# Mutating an antibody Fv against UPF0122 protein KQ78_00740

The binder covers a mostly helical surface of UPF0122 protein KQ78_00740 from Candidatus Izimaplasma, where charged and polar side chains lie beside aromatic and aliphatic ones. Every structure and effect described here comes from computational prediction, with nothing measured.

Target sequence: MDILEKALGIIELYDLYQALLTDKQKEYFESYYFDNFSITEISENMNVSRNAIHDQLKKTVNKLNDFEEKLNLKRLGKERKNIINKLIDVSKDEEVIGLLTELKKVE

Starting Fv: VH: EVKLDETGGGLVQPGRPMKLSCVASGFEESISSVNWVRQSPEKGLEWVAQIFLFLDSSETYYSDSVKGRFTISRDDSKSSVYLQMNNLRAEDMGIYYCTSREDDLYYWGQGTLVTVSA VL: DVVMTQTPLSLPVSLGDQASISCRSSQSLLDSDGNTYLHWYLQKPGQSPKLLIYKVSNRASGVPDRFSGSGSGTDFTLKISRVEAEDLGVYFCSQDLSDTITFGGGTKLEIK

Predicted complex (target, then binder):
Amino acid sequence: MDILEKALGIIELYDLYQALLTDKQKEYFESYYFDNFSITEISENMNVSRNAIHDQLKKTVNKLNDFEEKLNLKRLGKERKNIINKLIDVSKDEEVIGLLTELKKVE
Amino acid sequence: EVKLDETGGGLVQPGRPMKLSCVASGFEESISSVNWVRQSPEKGLEWVAQIFLFLDSSETYYSDSVKGRFTISRDDSKSSVYLQMNNLRAEDMGIYYCTSREDDLYYWGQGTLVTVSA
Amino acid sequence: DVVMTQTPLSLPVSLGDQASISCRSSQSLLDSDGNTYLHWYLQKPGQSPKLLIYKVSNRASGVPDRFSGSGSGTDFTLKISRVEAEDLGVYFCSQDLSDTITFGGGTKLEIK
Repeated sequence: MDILEKALGIIELYDLYQALLTDKQKEYFESYYFDNFSITEISENMNVSRNAIHDQLKKTVNKLNDFEEKLNLKRLGKERKNIINKLIDVSKDEEVIGLLTELKKVE
Repeated sequence: EVKLDETGGGLVQPGRPMKLSCVASGFEESISSVNWVRQSPEKGLEWVAQIFLFLDSSETYYSDSVKGRFTISRDDSKSSVYLQMNNLRAEDMGIYYCTSREDDLYYWGQGTLVTVSA
Repeated sequence: DVVMTQTPLSLPVSLGDQASISCRSSQSLLDSDGNTYLHWYLQKPGQSPKLLIYKVSNRASGVPDRFSGSGSGTDFTLKISRVEAEDLGVYFCSQDLSDTITFGGGTKLEIK
């Protein structure tokens, strides 16, 4: 449970910030977190030592956390979503609700 | 700087178990992995086991000479890594070091002596 | 396993001399990530090994620039430009490219 929540949180940061990562960082990250390969399997598939893969994954996760610490896209997005939902909840105007729904899609 | 302190060594009879502990300052987010390495006059420095600490991986690794007998584990709440050694043999005798790896840097504890005597 | 062979086994020097220690691996230590996973340690009498050089030529923190590493593939060299008393001890090369970390047999640097 705690392990799964931690992994999902990291994946959420990846979705927000992956454009700021190198192709190599993305390749290792996706193999581990999306394709569910073990460190051993990635090592065999890419012919790279398991220490090197673990180091790259660590650096990538640390970089994603640093991006969020500095840019706050996750936190601010959550706050914006909460405010929009409150506005939808109190609004009775279908046109306003429609605009608020479209605003929720803006990142 | 990471500091490591091994404890738990001593005299043990063949076939008996022993548990080593490694307490690491800076255990939290800085250490990538911990390895156990042993040193003996006959074989020199010999890698024993590895556990990754940063990723929440259950993967552990063992040299062929200890596979099935030794288990490496971690307790994050105590900033500790353990080596459970079962069915000890004379060839397991030596000084056991825990060594932490942070990026490209290795830090070593002072070691704990394991003596296996009939 | 990757076999690490050091020469010489013993290296007597006078203080202030240059010293050179050789390490040869049974397989290339160049990884597909472009890095070469060869490291050097010093074990002083009564102490544990301490990292001197990582990835062939990078000095660990606090290591003086009289220590330098070089080499590629399977052949590597550690040089000490002017040996000091604090440099005495046993030097080990090591690789962590393979799944099994392996060490050289050591080179004892001693006065004479």

Binder residues carry the prefix VH or VL and are numbered sequentially along each chain; unprefixed residues are the target's. Each variant is compared with the parent sequence, the best design up to that point.

## VH Q50Y

VH Q50, in CDR-H2, hydrogen-bonds to R50 and N51. Tyrosine here is predicted to weaken binding, so the parent stays. The ring makes no lasting contact, suggesting that this polar spot suits a slimmer, flexible amide.

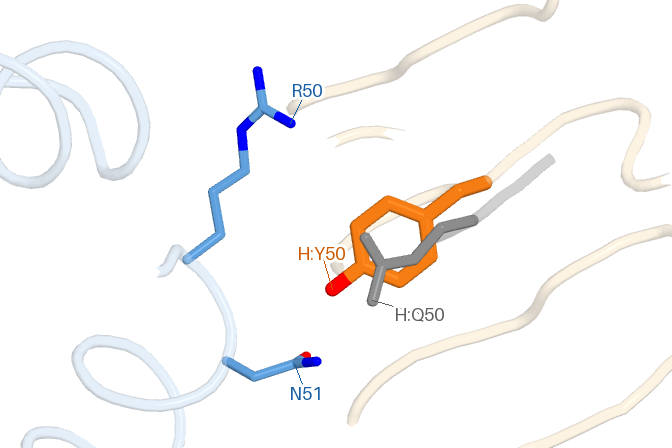
VH Q50Y with target R50 and N51; in close-ups the old side chain is gray, the new one orange and target residues blue. Dashes in these pictures mark polar contacts in a single prediction; the description keeps to bonds found in a majority of the models.

## VH S32E

VH S32, in CDR-H1, hydrogen-bonds to K58. With glutamate, computed binding goes down, and serine is kept. The new carboxylate forms a salt bridge with K58 but also approaches D55, while VH Q50 loses its bond to R50. These costs may outweigh the charge pair.

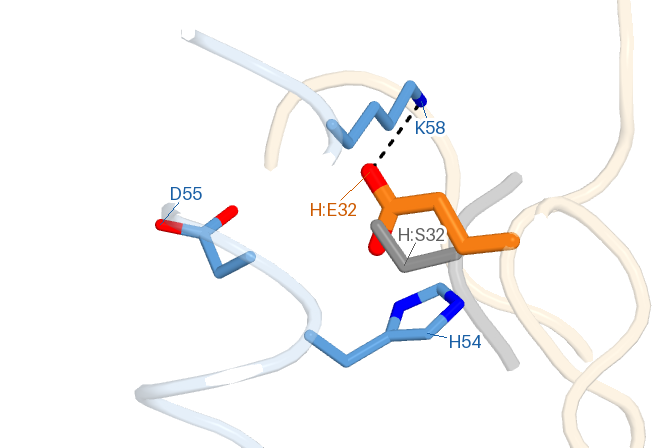
VH S32E with target H54, D55 and K58.

## VH S30P

The backbone of VH S30, also in CDR-H1, hydrogen-bonds to K58. Proline brings a predicted gain and enters the parent sequence. It has no persistent target contact itself, but VH S32 now rests against K58 and VH E102 forms a salt bridge with it. Proline restricts the backbone, so it may help by shaping the loop.

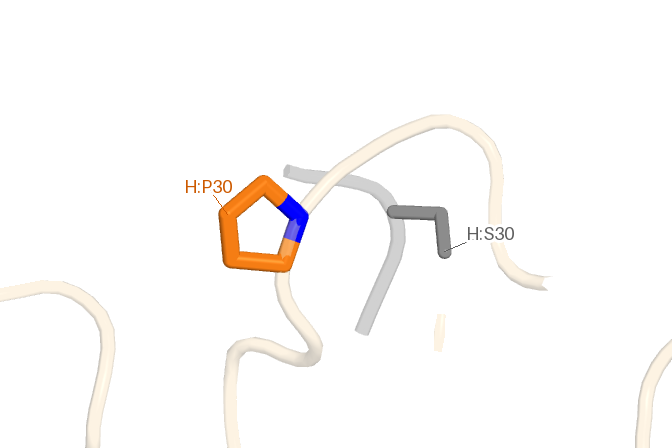
VH S30P, with the old binder laid onto the new pose and no target residue close enough to draw.

## VH F52L

VH F52, in CDR-H2, lies against I39, R50 and H54. Leucine leaves computed binding about level and is not adopted. It gives up I39, while the VH L53 backbone bonds to H54 and VH F54 reaches Y32 and Y33. An aromatic ring appears dispensable at VH 52.

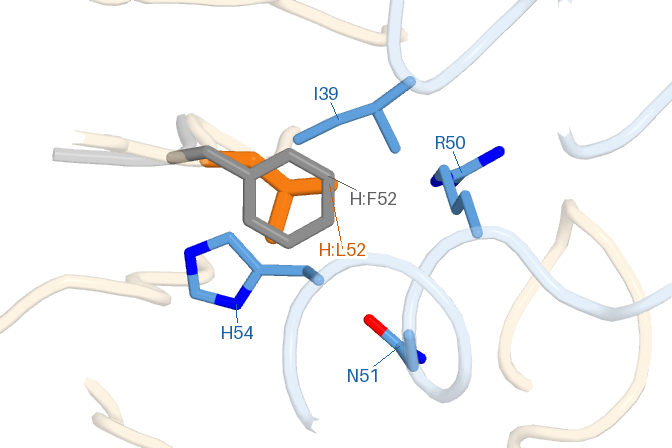
VH F52L with target I39, R50, N51 and H54.

## VH S33L with VL S32I, D96H and D99Y

VH S33, VL S32 and VL D96 only graze H54, K24 and N51, respectively. VL D99, in CDR-L3, holds R50 through a salt bridge, packing and a backbone hydrogen bond. This variant comes out far behind in the prediction and is discarded. Its pose is too uncertain to read contacts from. Larger side chains may crowd the polar patch around R50 and N51, but no single mutation can be blamed.

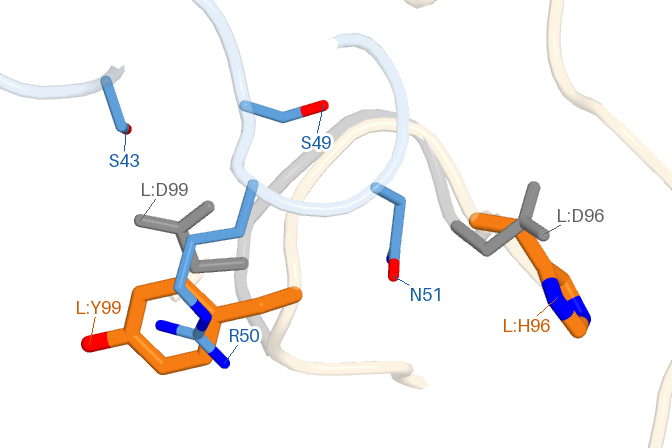
VL D99Y and D96H, laid onto the earlier design's pose, with target S43, S49, R50 and N51.

## VL D33E

VL D33, in CDR-L1, just brushes K24. Glutamate makes little difference to predicted binding, and the parent stands. Its extra reach allows a salt bridge with K24 and a hydrogen bond to Y28, perhaps offset by the loss of the bond between VH Y61 and T40.

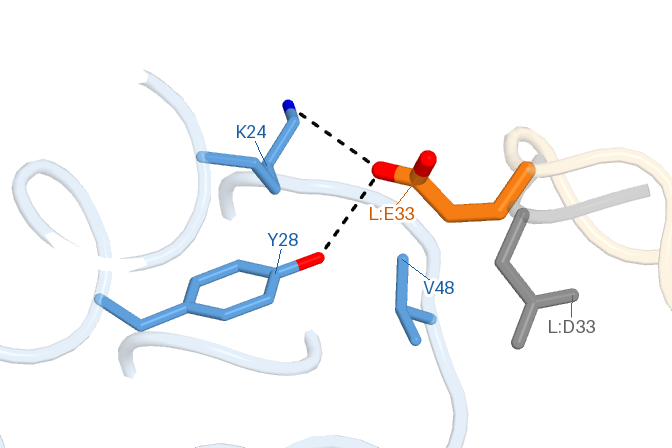
VL D33E, with the old binder laid onto the new pose, beside target K24, Y28 and V48.

## VH S33N, F52L, L55E and R101Y

VH S33 skims H54, VH F52 contacts I39, R50 and H54, and VH L55 leans on Y32 and I39. In CDR-H3, VH R101 engages N51 and forms a salt bridge with D55. Together the mutations are predicted to strengthen binding, and all are carried forward.

VH N33 hydrogen-bonds to N51, while VH E55 and VH Y101 touch the target only lightly. VH L53 and VH F54 gain the contacts seen with VH F52L alone. That mutation was neutral by itself, so the benefit probably needs at least one of the others.

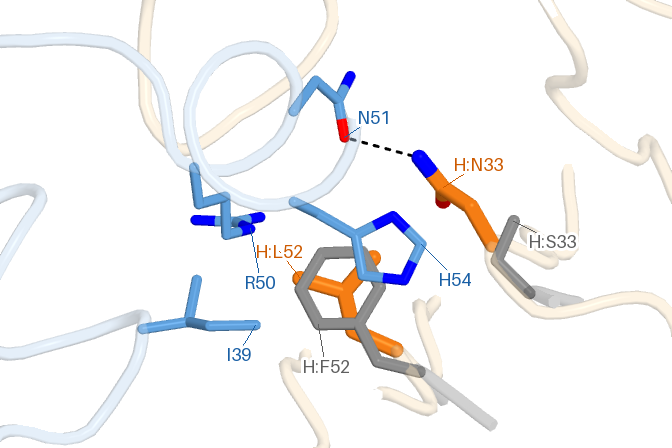
VH F52L and S33N with target I39, R50, N51 and H54.

## VL D99E

VL D99 has a salt bridge and a backbone hydrogen bond with R50. Computed binding hardly moves with glutamate, so the parent is unchanged. The backbone bond survives, but the salt bridge goes and the carboxylate nears E44. This hints that the bridge contributes little.

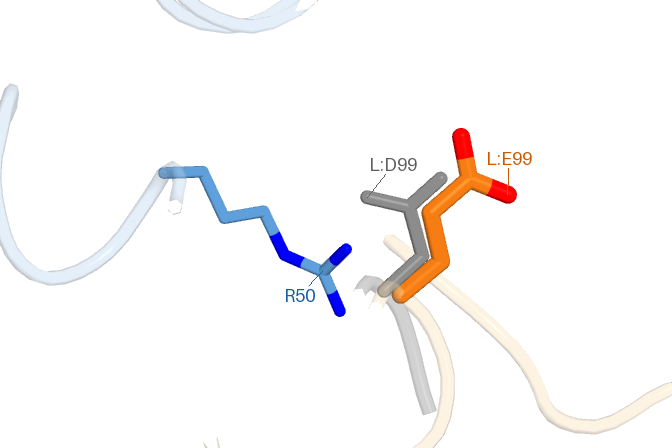
VL D99E with target R50.

## VH S57I

VH S57, in CDR-H2, sits at the fringe of Y32. Isoleucine gives neither a predicted gain nor a loss and is dropped. It remains just as peripheral, so its added hydrophobic surface probably stays unburied.

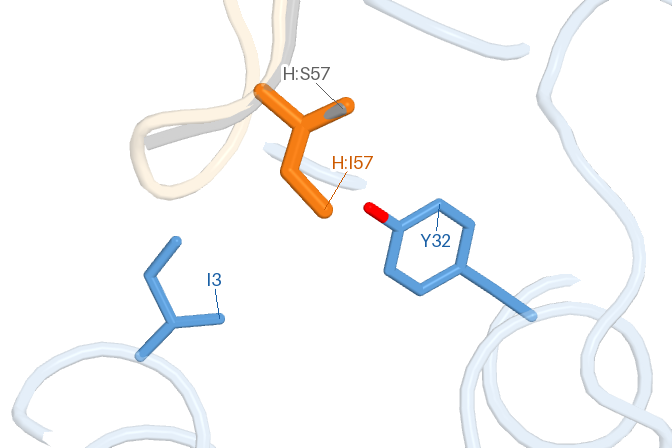
VH S57I with target I3 and Y32.

## VH Q50L, F54L and Y101F with VL D33N

VH Q50 bonds to R50 and N51, and VH F54 spreads over Y32, Y33, L57, K58 and V61. VH Y101 is marginally near D55, as VL D33 is near V48 and A52. The set is predicted to impair binding and is not kept.

VH F101 settles against N51, but VH L54 lets go of Y33 and V61. VH L50 cannot make glutamine's hydrogen bonds, and VH N33 loses N51 too. The thinned polar network is a plausible cause, echoing VH Q50Y.

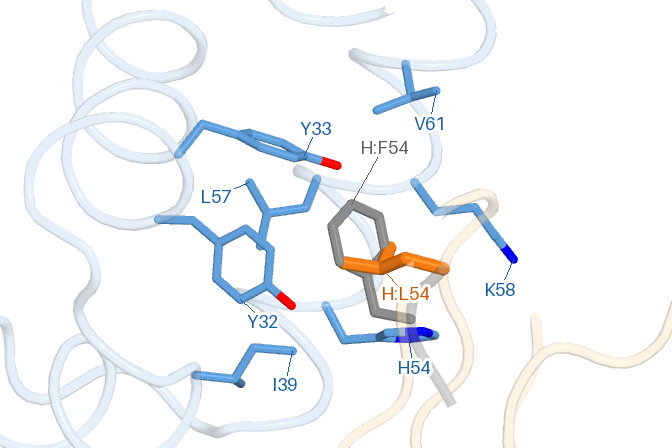
VH F54L with target Y32, Y33, I39, H54, L57, K58 and V61.

## VL D33E, Y37L and D99E

In CDR-L1, VL D33 grazes V48 and A52, and VL Y37 grazes S49 and A52. VL D99 pairs with R50. The combination comes out ahead in the prediction and becomes the parent sequence.

VL E33 bridges to K24, bonds to Y28 and lies against V48. VL E99 keeps the backbone bond to R50, and VL L37 remains marginal. VH L52 and VH Y101 gain packing with I39 and N51, respectively. Each glutamate was neutral alone in an earlier parent, so the smaller VL L37 may let the Fv seat better, though it is never tested separately.

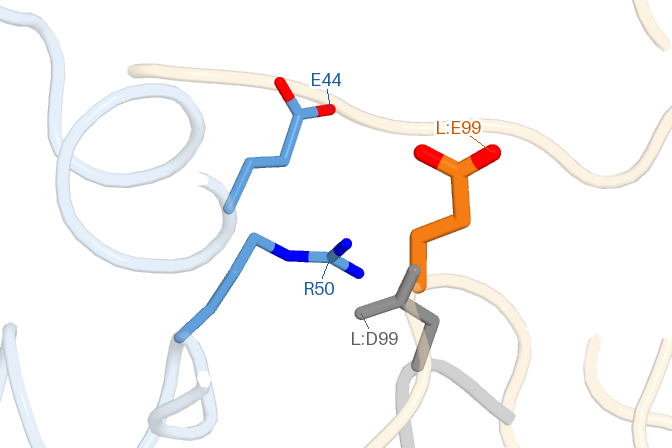
VL D99E with target E44 and R50.

## VH N33S and D56P with VL S32G and E99R

VH N33 bonds to N51, and VH D56 forms a salt bridge with K6. VL S32 bonds to the backbones of M46 and N47, while VL E99 holds R50 through its backbone and sits near E44. The result is a predicted loss, leaving the parent in place.

VH S33 still reaches N51, and VL R99 gains a salt bridge with E44. However, the K6 bridge from VH 56 and the M46 bond disappear, and VH S32, E55 and E59 each lose contact with part of the target. Proline may distort CDR-H2, although the cause is not isolated.

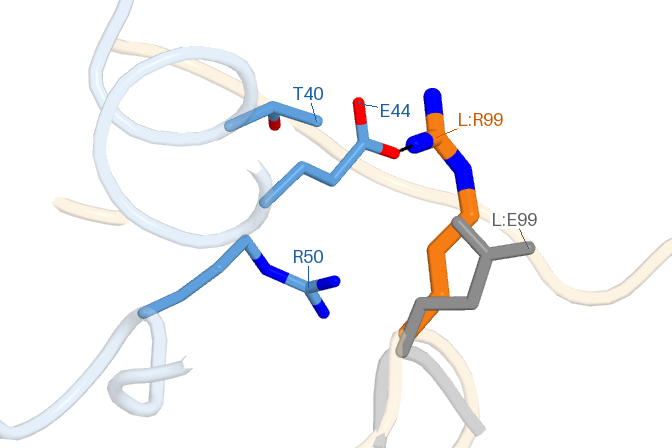
VL E99R with target T40, E44 and R50.

## VH E102D

VH E102, in CDR-H3, has only glancing contact with D55 and K58. Aspartate is neutral in the prediction and is not retained. It pairs with K58 but lies close to D55, so attraction and repulsion may cancel.

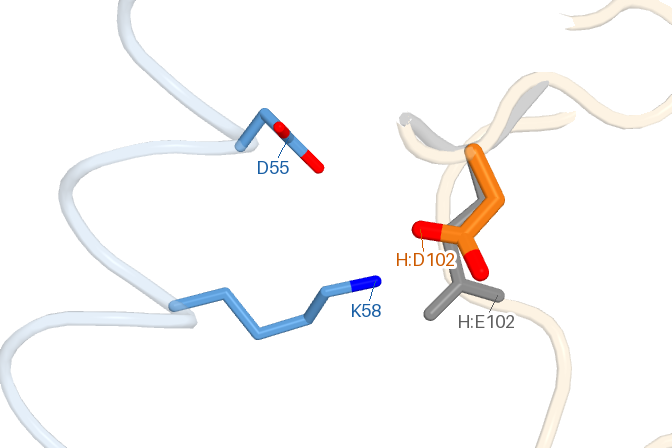
VH E102D with target D55 and K58.

## VH D56G with VL E33D and E99N

VH D56 pairs with K6, VL E33 engages K24, Y28 and V48, and VL E99 bonds to R50. Computed binding stays much the same, as does the parent. Glycine surrenders the K6 bridge, VL D33 keeps K24 and Y28, and VL N99 hydrogen-bonds to both E44 and R50. Either these contacts matter little or their changes balance.

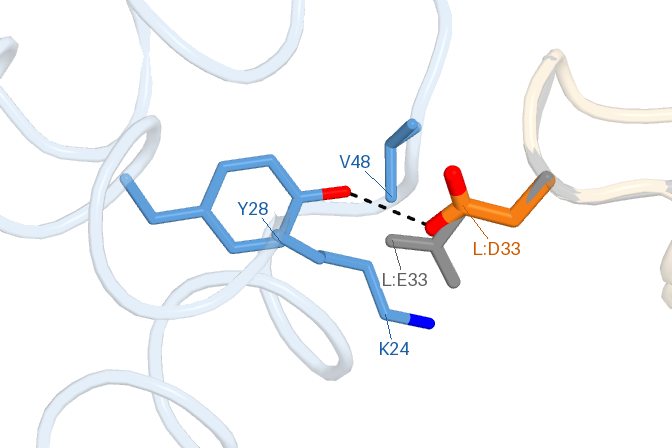
VL E33D with target K24, Y28 and V48.

## VH S32E, F54W and E59D

VH S32 bonds to H54 and K58, and VH F54 covers the patch around Y32 and L57. VH E59, in CDR-H2, lies along S38 and I39 and bonds to the backbones of I39 and T40. Computed binding falls, and the variant is set aside.

Tryptophan keeps most of the packing and bonds to Y33, and VH E32 again pairs with K58. VH D59 loses its hold altogether, probably because it is too short. VH S32E, unfavorable alone earlier, may share the blame.

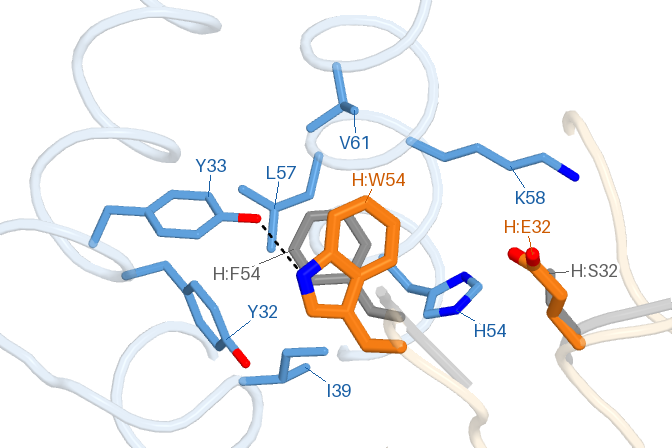
VH F54W and S32E with target Y32, Y33, I39, H54, L57, K58 and V61.

## VH V34A and D56G with VL S32G and E99L

VH V34, in CDR-H1, makes no lasting target contact. VH D56 pairs with K6, VL S32 bonds to M46 and N47, and VL E99 bonds to R50. The prediction puts this variant level with the parent, which stays. The glycines give up the K6 bridge and M46 bond, while VL L99 nestles against T40, E44 and R50. Its backbone bond to R50 persists, suggesting that this position does not require a charge.

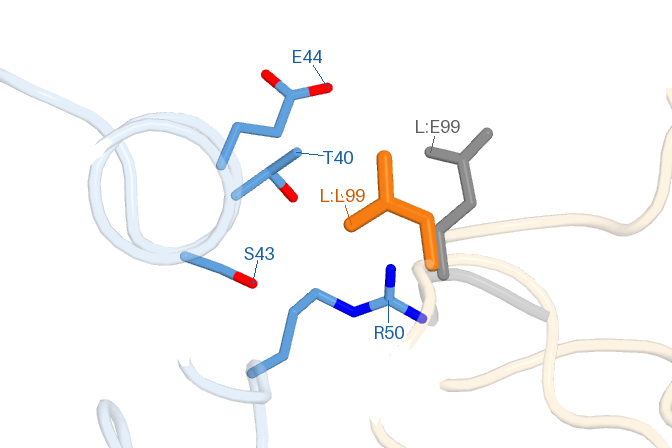
VL E99L with target T40, S43, E44 and R50.

## VH E29R, E55D, Y101N and D103R

VH E29 brushes K58 and N62, VH E55 pairs with K6 and touches I10, and VH Y101 rests on N51. VH D103 has a backbone bond to nearby D55 and a salt bridge with K59. These mutations are predicted to weaken binding and are dropped.

Neither arginine finds a stable partner, the shorter VH D55 and VH N101 make only faint contact, and VH F54 slips off Y33, K58 and V61. Bringing positive charges toward K58 and K59 plausibly adds to the cost.

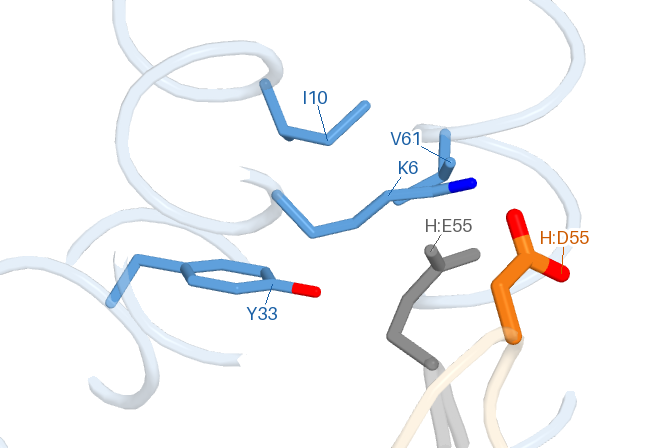
VH E55D with target K6, I10, Y33 and V61.

## VH S32T, L53I and F54L

VH S32 bonds to H54 and K58, the VH L53 backbone bonds to H54, and VH F54 spans Y32, Y33, L57, K58 and V61. Predicted binding is essentially unchanged, and the parent is retained. Threonine keeps K58, isoleucine keeps the backbone bond, and leucine still covers Y32, L57 and K58. Modest changes that preserve side-chain character seem tolerated here.

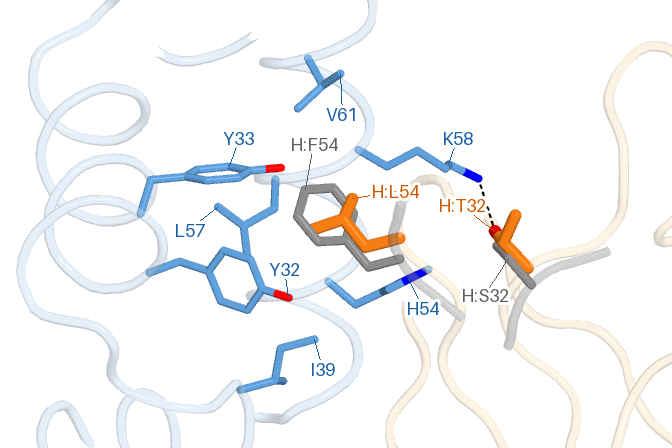
VH F54L and S32T with target Y32, Y33, I39, H54, L57, K58 and V61.

## The resulting design

The best design carries VH S30P, S33N, F52L, L55E and R101Y with VL D33E, Y37L and D99E. Its predicted binding is far stronger than the starting Fv's, and its interface is modelled with confidence.

Final Fv: VH: EVKLDETGGGLVQPGRPMKLSCVASGFEEPISNVNWVRQSPEKGLEWVAQILLFEDSSETYYSDSVKGRFTISRDDSKSSVYLQMNNLRAEDMGIYYCTSYEDDLYYWGQGTLVTVSA VL: DVVMTQTPLSLPVSLGDQASISCRSSQSLLDSEGNTLLHWYLQKPGQSPKLLIYKVSNRASGVPDRFSGSGSGTDFTLKISRVEAEDLGVYFCSQDLSETITFGGGTKLEIK

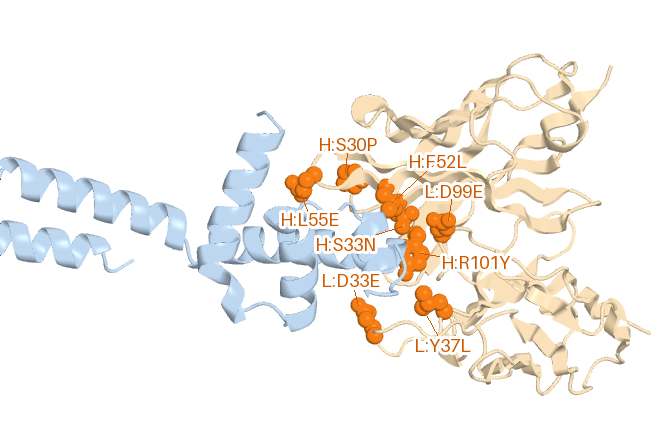
The whole final complex, with the target pale blue, the binder pale orange and side chains that differ from the start as orange spheres.

## What this target wants from a binder

The predictions favor polar partners around R50 and N51, especially glutamine at VH 50, supported by a small hydrogen-bonding residue at VH 33. The backbone of VL 99 holds R50 with several different side chains. Near H54 and K58, they favor serine or threonine at VH 32 and proline at VH 30. Hydrophobic residues suit VH 52, against I39 and H54, and VH 54, over Y32, L57 and K58; leucine can serve at either.

Around the edge, the favored design uses glutamate at VH 59 to reach the I39 and T40 backbone, and acids at VH 55, VH 103 and VL 33 to meet K6, K59 and K24. Much of this evidence comes from combined mutations, so individual contributions remain uncertain.

The predictions argue against tyrosine at VH 50 and glutamate at VH 32. More tentatively, they disfavor shortening VH 55 or VH 59, placing arginines toward K58 and K59, and enlarging several residues at once around R50 and N51. A new salt bridge alone is no assurance of a predicted gain, particularly at K58, where an incoming acid can also meet D55.